# Nanobody replacements against archaeal ribonuclease P protein component 2

This site on archaeal ribonuclease P protein component 2 mixes tryptophans and leucines with serines, a glutamine and acidic side chains. A binder has to cover nonpolar surface while compensating any polar groups that it cuts off from water.

Target sequence: MKKMKPMLPSLKAKKRYIAFEVISDKPIGRFSAVQSAIWDSCLALMGEAGAAKAAVWLLADKWNEEKQKGIIRTGNKSLDDVKASLALVKKINSQDVIVRSIGVSGMLGKAYRNYVQ

Starting nanobody (VHH), numbered sequentially along its chain: QVQLQESGGGLVMTGGSLRLSCAVSGRTSSVYFMAWFRQAPGKEREFVSGMNLIAGSTYSADSVKDRFTISRDKTKNTVYLQMNSLKPEDTAVYYCAALRFPSFDDNLSARSVNYWGQGTQVTVSS

Predicted starting complex, target first:
Amino acid sequence: MKKMKPMLPSLKAKKRYIAFEVISDKPIGRFSAVQSAIWDSCLALMGEAGAAKAAVWLLADKWNEEKQKGIIRTGNKSLDDVKASLALVKKINSQDVIVRSIGVSGMLGKAYRNYVQ
Amino acid sequence: QVQLQESGGGLVMTGGSLRLSCAVSGRTSSVYFMAWFRQAPGKEREFVSGMNLIAGSTYSADSVKDRFTISRDKTKNTVYLQMNSLKPEDTAVYYCAALRFPSFDDNLSARSVNYWGQGTQVTVSS
């Protein structure tokens, strides 16, 4: 019998996969640092309620450390807000960074192959 | 900037119970998810149980979900793992973990963890 998980509003909405990149002088070594920096920006822009509605989920297994690129899953109605949140990231581990969307797809495999791999 | 200290490990017989504690200190205001991971000899560190500190929801790996319960005492800044019906397969070093991201994952990747404790050994004898 399927266990009921806490349901985010976006589980009933179409999902989008945002491929993003981190541009910095030194590569960011840990996925967890990228994850928390992006989450902090989502909170700053959208607040707790808005960030929860966006259902932001960074895919750890799709983080390409060599290329400094990754994938975010979010609800399609929150796409622009999440993209704006990426642009608000200024520092990760005290290093100046630029974080930006480089592509969007409704299919995880296409986003990964086209933009991250 | 977040320090995690586990305690409560030890030797216990099959079918027994044990409660692990994780004392959390430092800059805890941006910790959004607490978890327990474990690592058996020769294996990778794997997710055991976790708690979203914003939503209050809990998550457990399928292998432990009916036997292990994560809980929190906010006034003591302590997270617990109650382990019941222990099996030899539960033998491992157990690690407390903290995330600066409010995960909902019941199979959380260790790569998402921002801070680790030192670990506490749990040994379940037959």

All structures and outcomes here come from computation, not measurement. The starting design meets the target mainly through CDR3, and each new design is built from, and compared with, the best design so far.

1. The F104->P variant is predicted to be a far worse binder than the starting design. In CDR3, F104 rests against target L8, whereas the proline variant has no reliable placement. Lost nonpolar bulk or a distorted loop could be responsible.

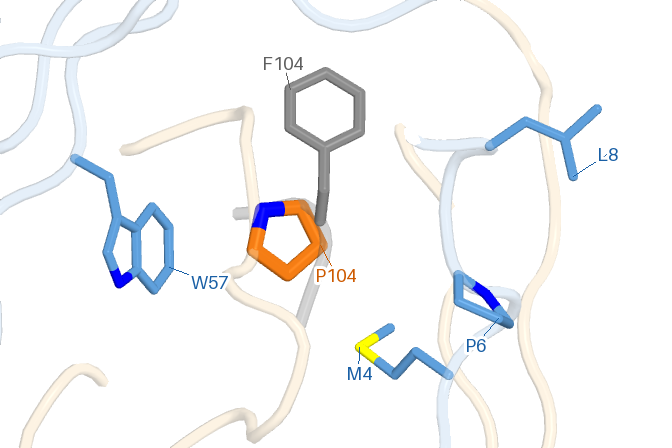
F104->P near target P6, L8 and W57, with the old side chain gray, the new one orange and target residues blue. Dashes in these pictures mark polar contacts in a single prediction; the description keeps to bonds found in a majority of the models.

2. Under R100->K, F101->H and F104->H, the interface is expected to become much weaker. In CDR3, K100 still touches target S36 but loses arginine's hydrogen bond to it and the salt bridge with target D40. H101 keeps target Q35 and W39, adding a hydrogen bond to Q35, but loses V56 and L58. H104 trades target L8 for W57. Histidine may be too polar for these surfaces, though no single replacement can be blamed.

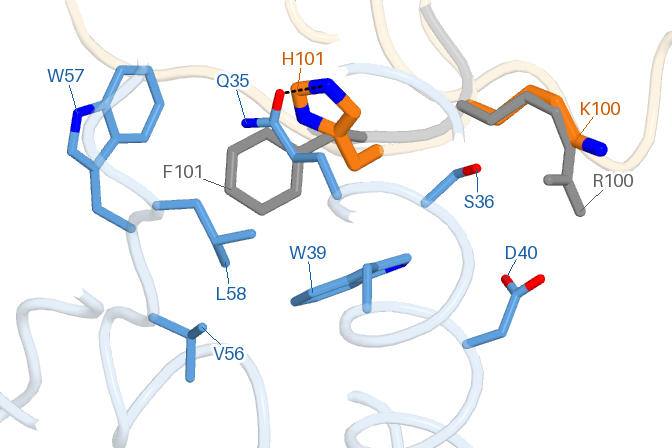
F101->H and R100->K with target Q35, S36, W39, D40, V56 and L58.

3. F104->L seems to enhance predicted affinity and is carried forward. The side chain moves from target L8 to W57. A branched, nonpolar leucine may fit against the indole better than a rigid phenyl ring does.

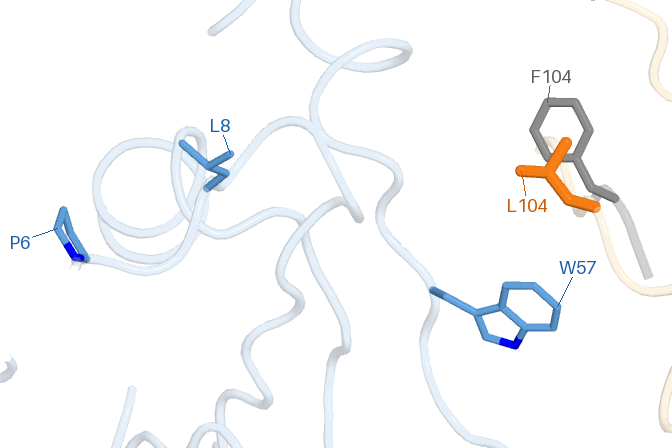
F104->L with target P6, L8 and W57.

4. The N114->D variant looks like a far worse binder in the model. CDR3 residue N114 hydrogen-bonds to the backbone of target S32, and the variant's binding mode is uncertain. Aspartate cannot donate a hydrogen bond as the amide can, and its charge may be costly here.

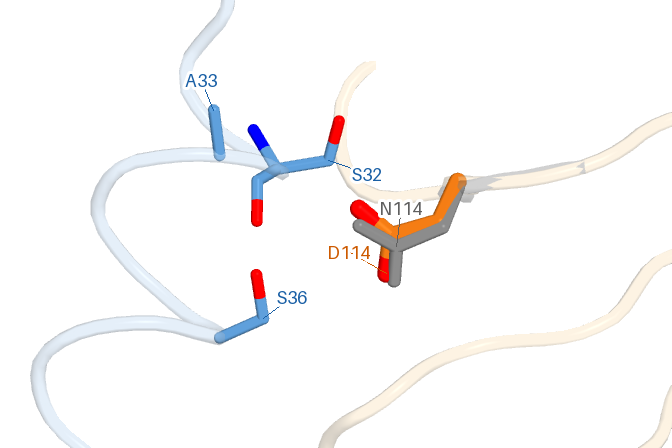
N114->D, laid onto the earlier design's pose, with target S32, A33 and S36.

5. With I54->L, A55->Y and F101->Y, the modelled interface becomes stronger, and all three are kept. The pose shifts, and two CDR2 positions that lacked steady contacts engage. L54 lies against target W39, E48 and A52, while Y55 meets target L8 and A52 and hydrogen-bonds to the A52 backbone. Y101 retains packing with target Q35, W39 and L58 and adds hydrogen bonds to the backbone of V56 and L58. Binder L104 also gains target A55. Tyrosine plausibly suits nonpolar surface edged by free backbone groups, but the credit belongs to the set.

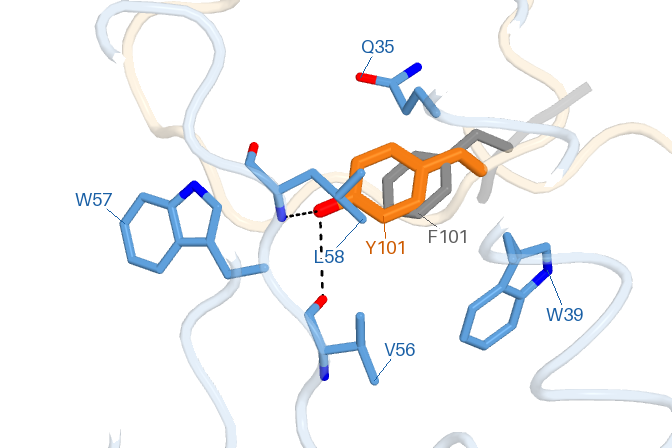
F101->Y with target Q35, W39, V56, W57 and L58.

6. Together, Y32->H, S57->D and Y101->R seem to diminish predicted affinity sharply. Beforehand, Y32 in CDR1 covers target W39 and L43 and hydrogen-bonds to E48, S57 in CDR2 has no steady partner, and Y101 spans target Q35, W39 and L58. The variant cannot be placed reliably. Losing both tyrosines around W39 is a possible cause, but the effects are not separated.

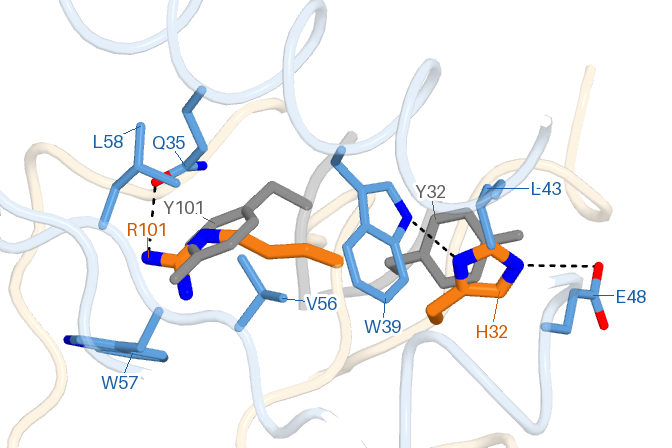
Y101->R and Y32->H with target Q35, W39, L43, E48 and L58.

7. The D105->E variant is computed to be a far worse binder than the best design so far. Either side chain at this CDR3 position touches target W57. However, binder L104 loses target A55 and W57, even as binder Y55 gains target P6. The extra methylene may displace the neighboring leucine.

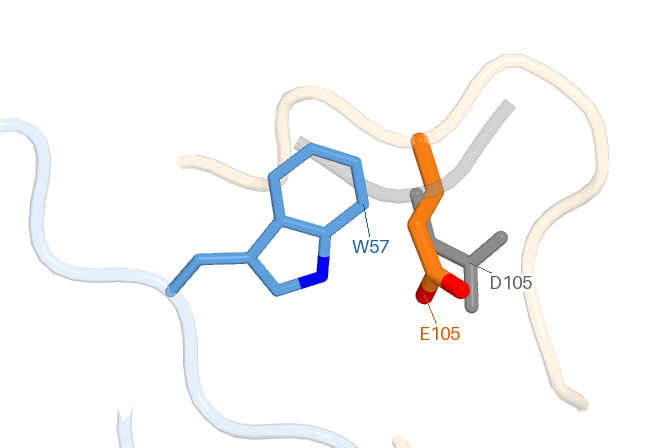
D105->E with target W57.

8. Under Y101->L, the interface is predicted to become much weaker. Leucine contacts target Q35, W39 and W57, but gives up L58 and the backbone hydrogen bonds. The pose shifts: binder Y32, L99 and R100 gain contacts with target E48, W57 and W39, respectively. Meanwhile, binder L54 leaves W39, L104 leaves W57, and R100 loses its hydrogen bond to target S36. Nonpolar character alone appears insufficient at position 101.

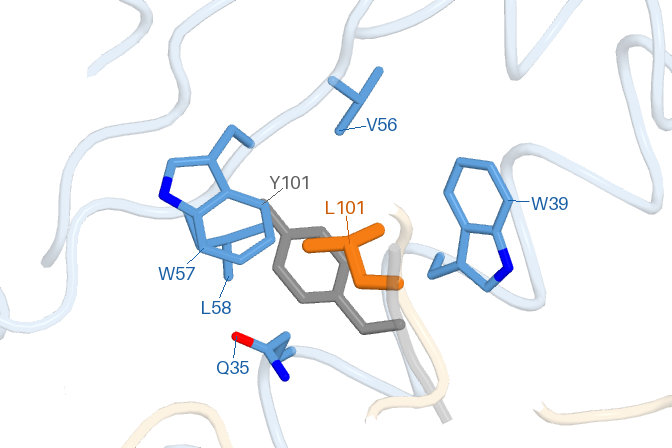
Y101->L with target Q35, W39, V56, W57 and L58.

9. D106->P seems to enhance computed affinity and is retained. Aspartate at this CDR3 position has no steady contact, whereas proline sits against target W57, and binder Y55 now reaches target M7. Proline offers the indole a nonpolar ring and may also steady the loop.

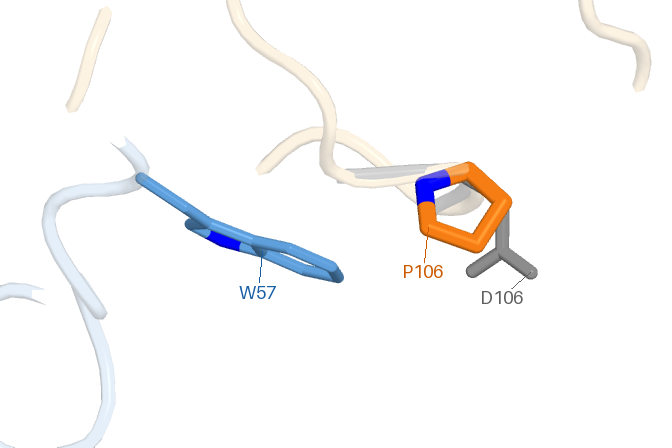
D106->P with target W57.

10. The S112->T variant looks like neither a better nor a worse binder in the model, so serine stays in CDR3. Threonine keeps the backbone hydrogen bond to target Q35 and exchanges the side-chain bond for packing with target F31 and Q35. These changes may offset each other.

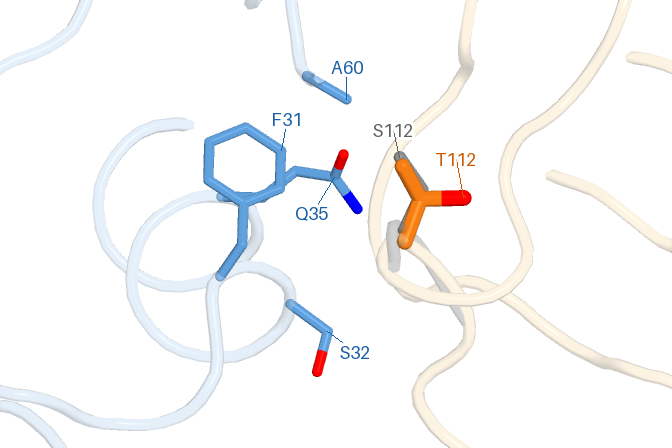
S112->T with target F31, S32, Q35 and A60.

11. Under S109->Y, the predicted interface becomes neither stronger nor weaker, and the replacement is not kept. In CDR3, serine only grazes target A60, while tyrosine covers A60 and D61 and hydrogen-bonds to D61. The contacts do not explain the lack of benefit.

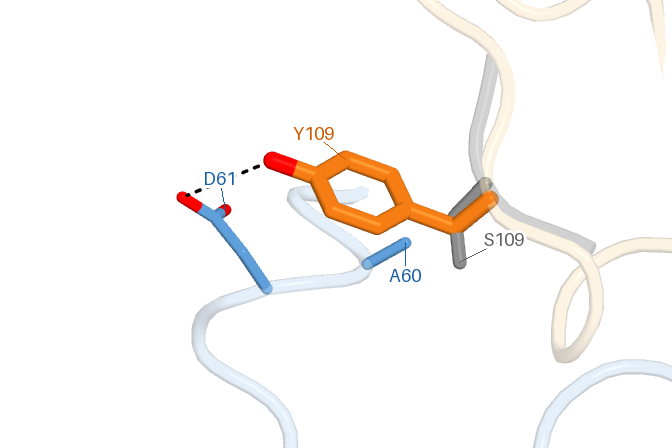
S109->Y with target A60 and D61.

12. D105->G seems to diminish modelled affinity greatly. Glycine scarcely reaches target W57, and binder Y32, L54 and Y55 lose contacts with target E48, A52 and M7, respectively. Since both a longer side chain and its removal fare badly, aspartate may help set the loop's shape.

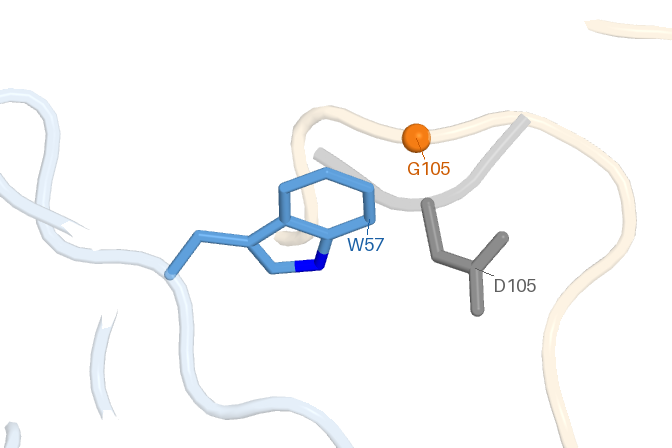
D105->G with target W57.

13. The R111->S variant is predicted to bind about as well as the best design so far and is not adopted. Serine loses arginine's hydrogen bond to the target A60 backbone and its packing with target W63. The backbone-to-backbone bond with target S32 survives, suggesting that this CDR3 side chain is dispensable.

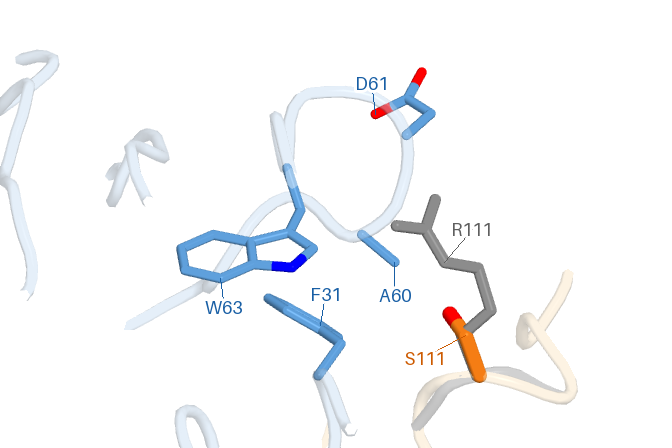
R111->S with target F31, A60, D61 and W63.

14. With L53->Y, the computed interface stays about as strong, and leucine remains. Neither residue at this CDR2 position contacts the target steadily. Binder Y32 loses its hydrogen bond to target E48, apparently at little cost.

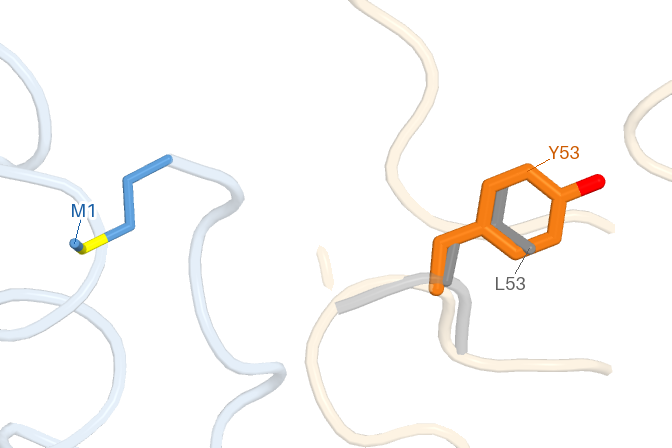
L53->Y with target M1.

15. In combination, L54->I, L104->S and P106->D seem to diminish predicted affinity severely. Binder position 54 loses target W39, E48 and A52, and position 106 loses target W57. L104, by now touching target L8, A55 and W57, gives way to a serine that only brushes W57. Binder Y55 also leaves target M7 and L8. The combined loss of nonpolar packing is the likely cause.

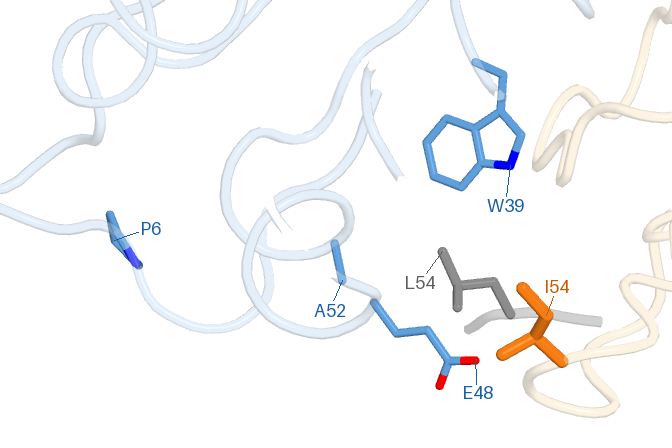
L54->I with target P6, W39, E48 and A52.

16. The P102->L variant is expected to be a far worse binder. Both residues at this CDR3 position contact target W39, but binder L54 loses target W39 and A52, and binder Y32 loses its bond to E48. Leucine may crowd the tryptophan or relax a turn that proline holds.

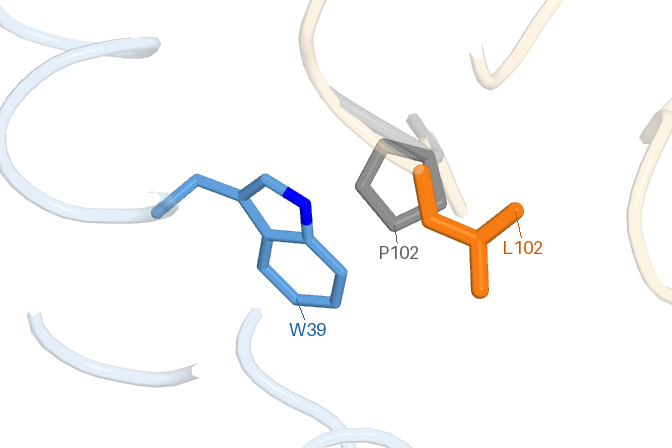
P102->L with target W39.

17. Under R100->Y, the modelled interface becomes neither stronger nor weaker, so arginine stays. Tyrosine only skims target S36 and W39, giving up the hydrogen bond to S36 and the salt bridge with D40. These polar contacts may contribute little, which makes their loss a doubtful explanation for design 2.

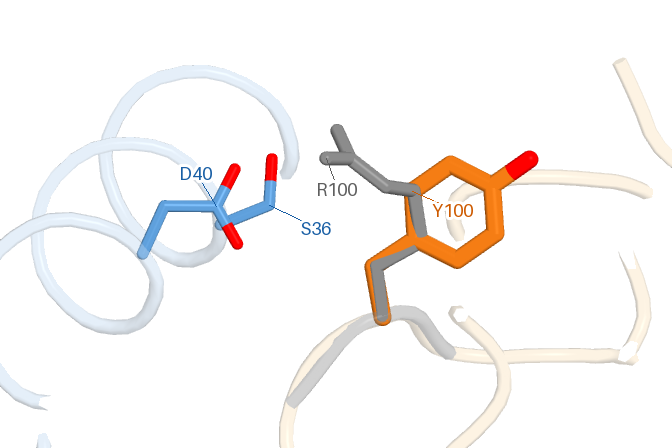
R100->Y with target S36 and D40.

18. V113->D seems to diminish computed affinity drastically. V113 in CDR3 hydrogen-bonds through its backbone to target S32, and no dependable pose emerges for the variant. That bond alone does not explain a side-chain effect, but a carboxylate may be poorly accommodated here.

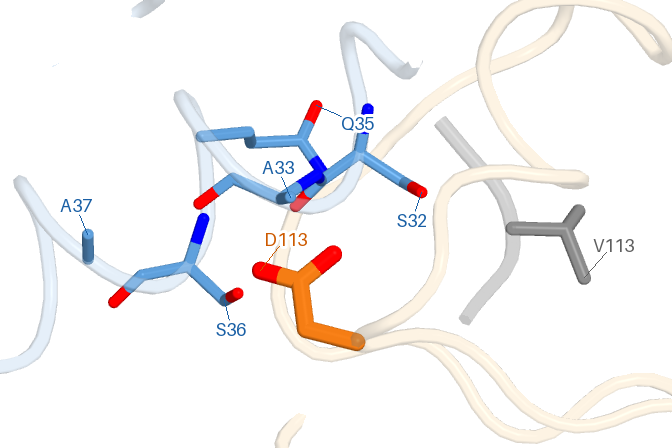
V113->D, laid onto the earlier design's pose, with target S32, A33, Q35 and S36.

Design 9 is the best overall and is predicted to bind far better than the start, with a confidently modelled interface. It carries I54->L, A55->Y, F101->Y, F104->L and D106->P.

Final sequence: QVQLQESGGGLVMTGGSLRLSCAVSGRTSSVYFMAWFRQAPGKEREFVSGMNLLYGSTYSADSVKDRFTISRDKTKNTVYLQMNSLKPEDTAVYYCAALRYPSLDPNLSARSVNYWGQGTQVTVSS

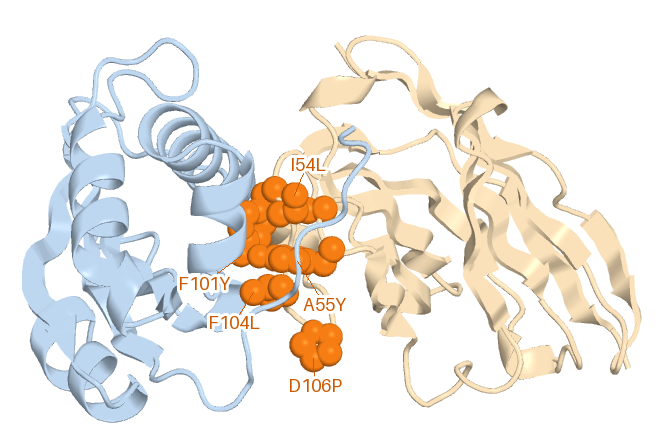
The final complex, with the target pale blue, the binder pale orange and side chains that differ from the start as orange spheres.

The predictions favor a binder that covers target W39 and W57 and satisfies nearby backbone groups. Around W39, they favor binder Y101, for its ring and hydroxyl, and the compact P102. Binder Y32 and L54 complete this patch, and Y55 extends it to target P6, M7, L8 and A52, although these three are tested only in combinations. Around W57, the preferred binder residues are a nonpolar leucine at 104, a short aspartate at 105 and a proline at 106.

Binder residues 111 to 114 supply hydrogen bonds to target S32 and Q35, and the predictions disfavor aspartate at 113 or 114. They also argue against leucine at binder position 101 or 102, proline at 104, and glutamate or glycine at 105. Binder positions 53, 100, 109, 111 and 112 each tolerate the single replacement tried, without predicted gain.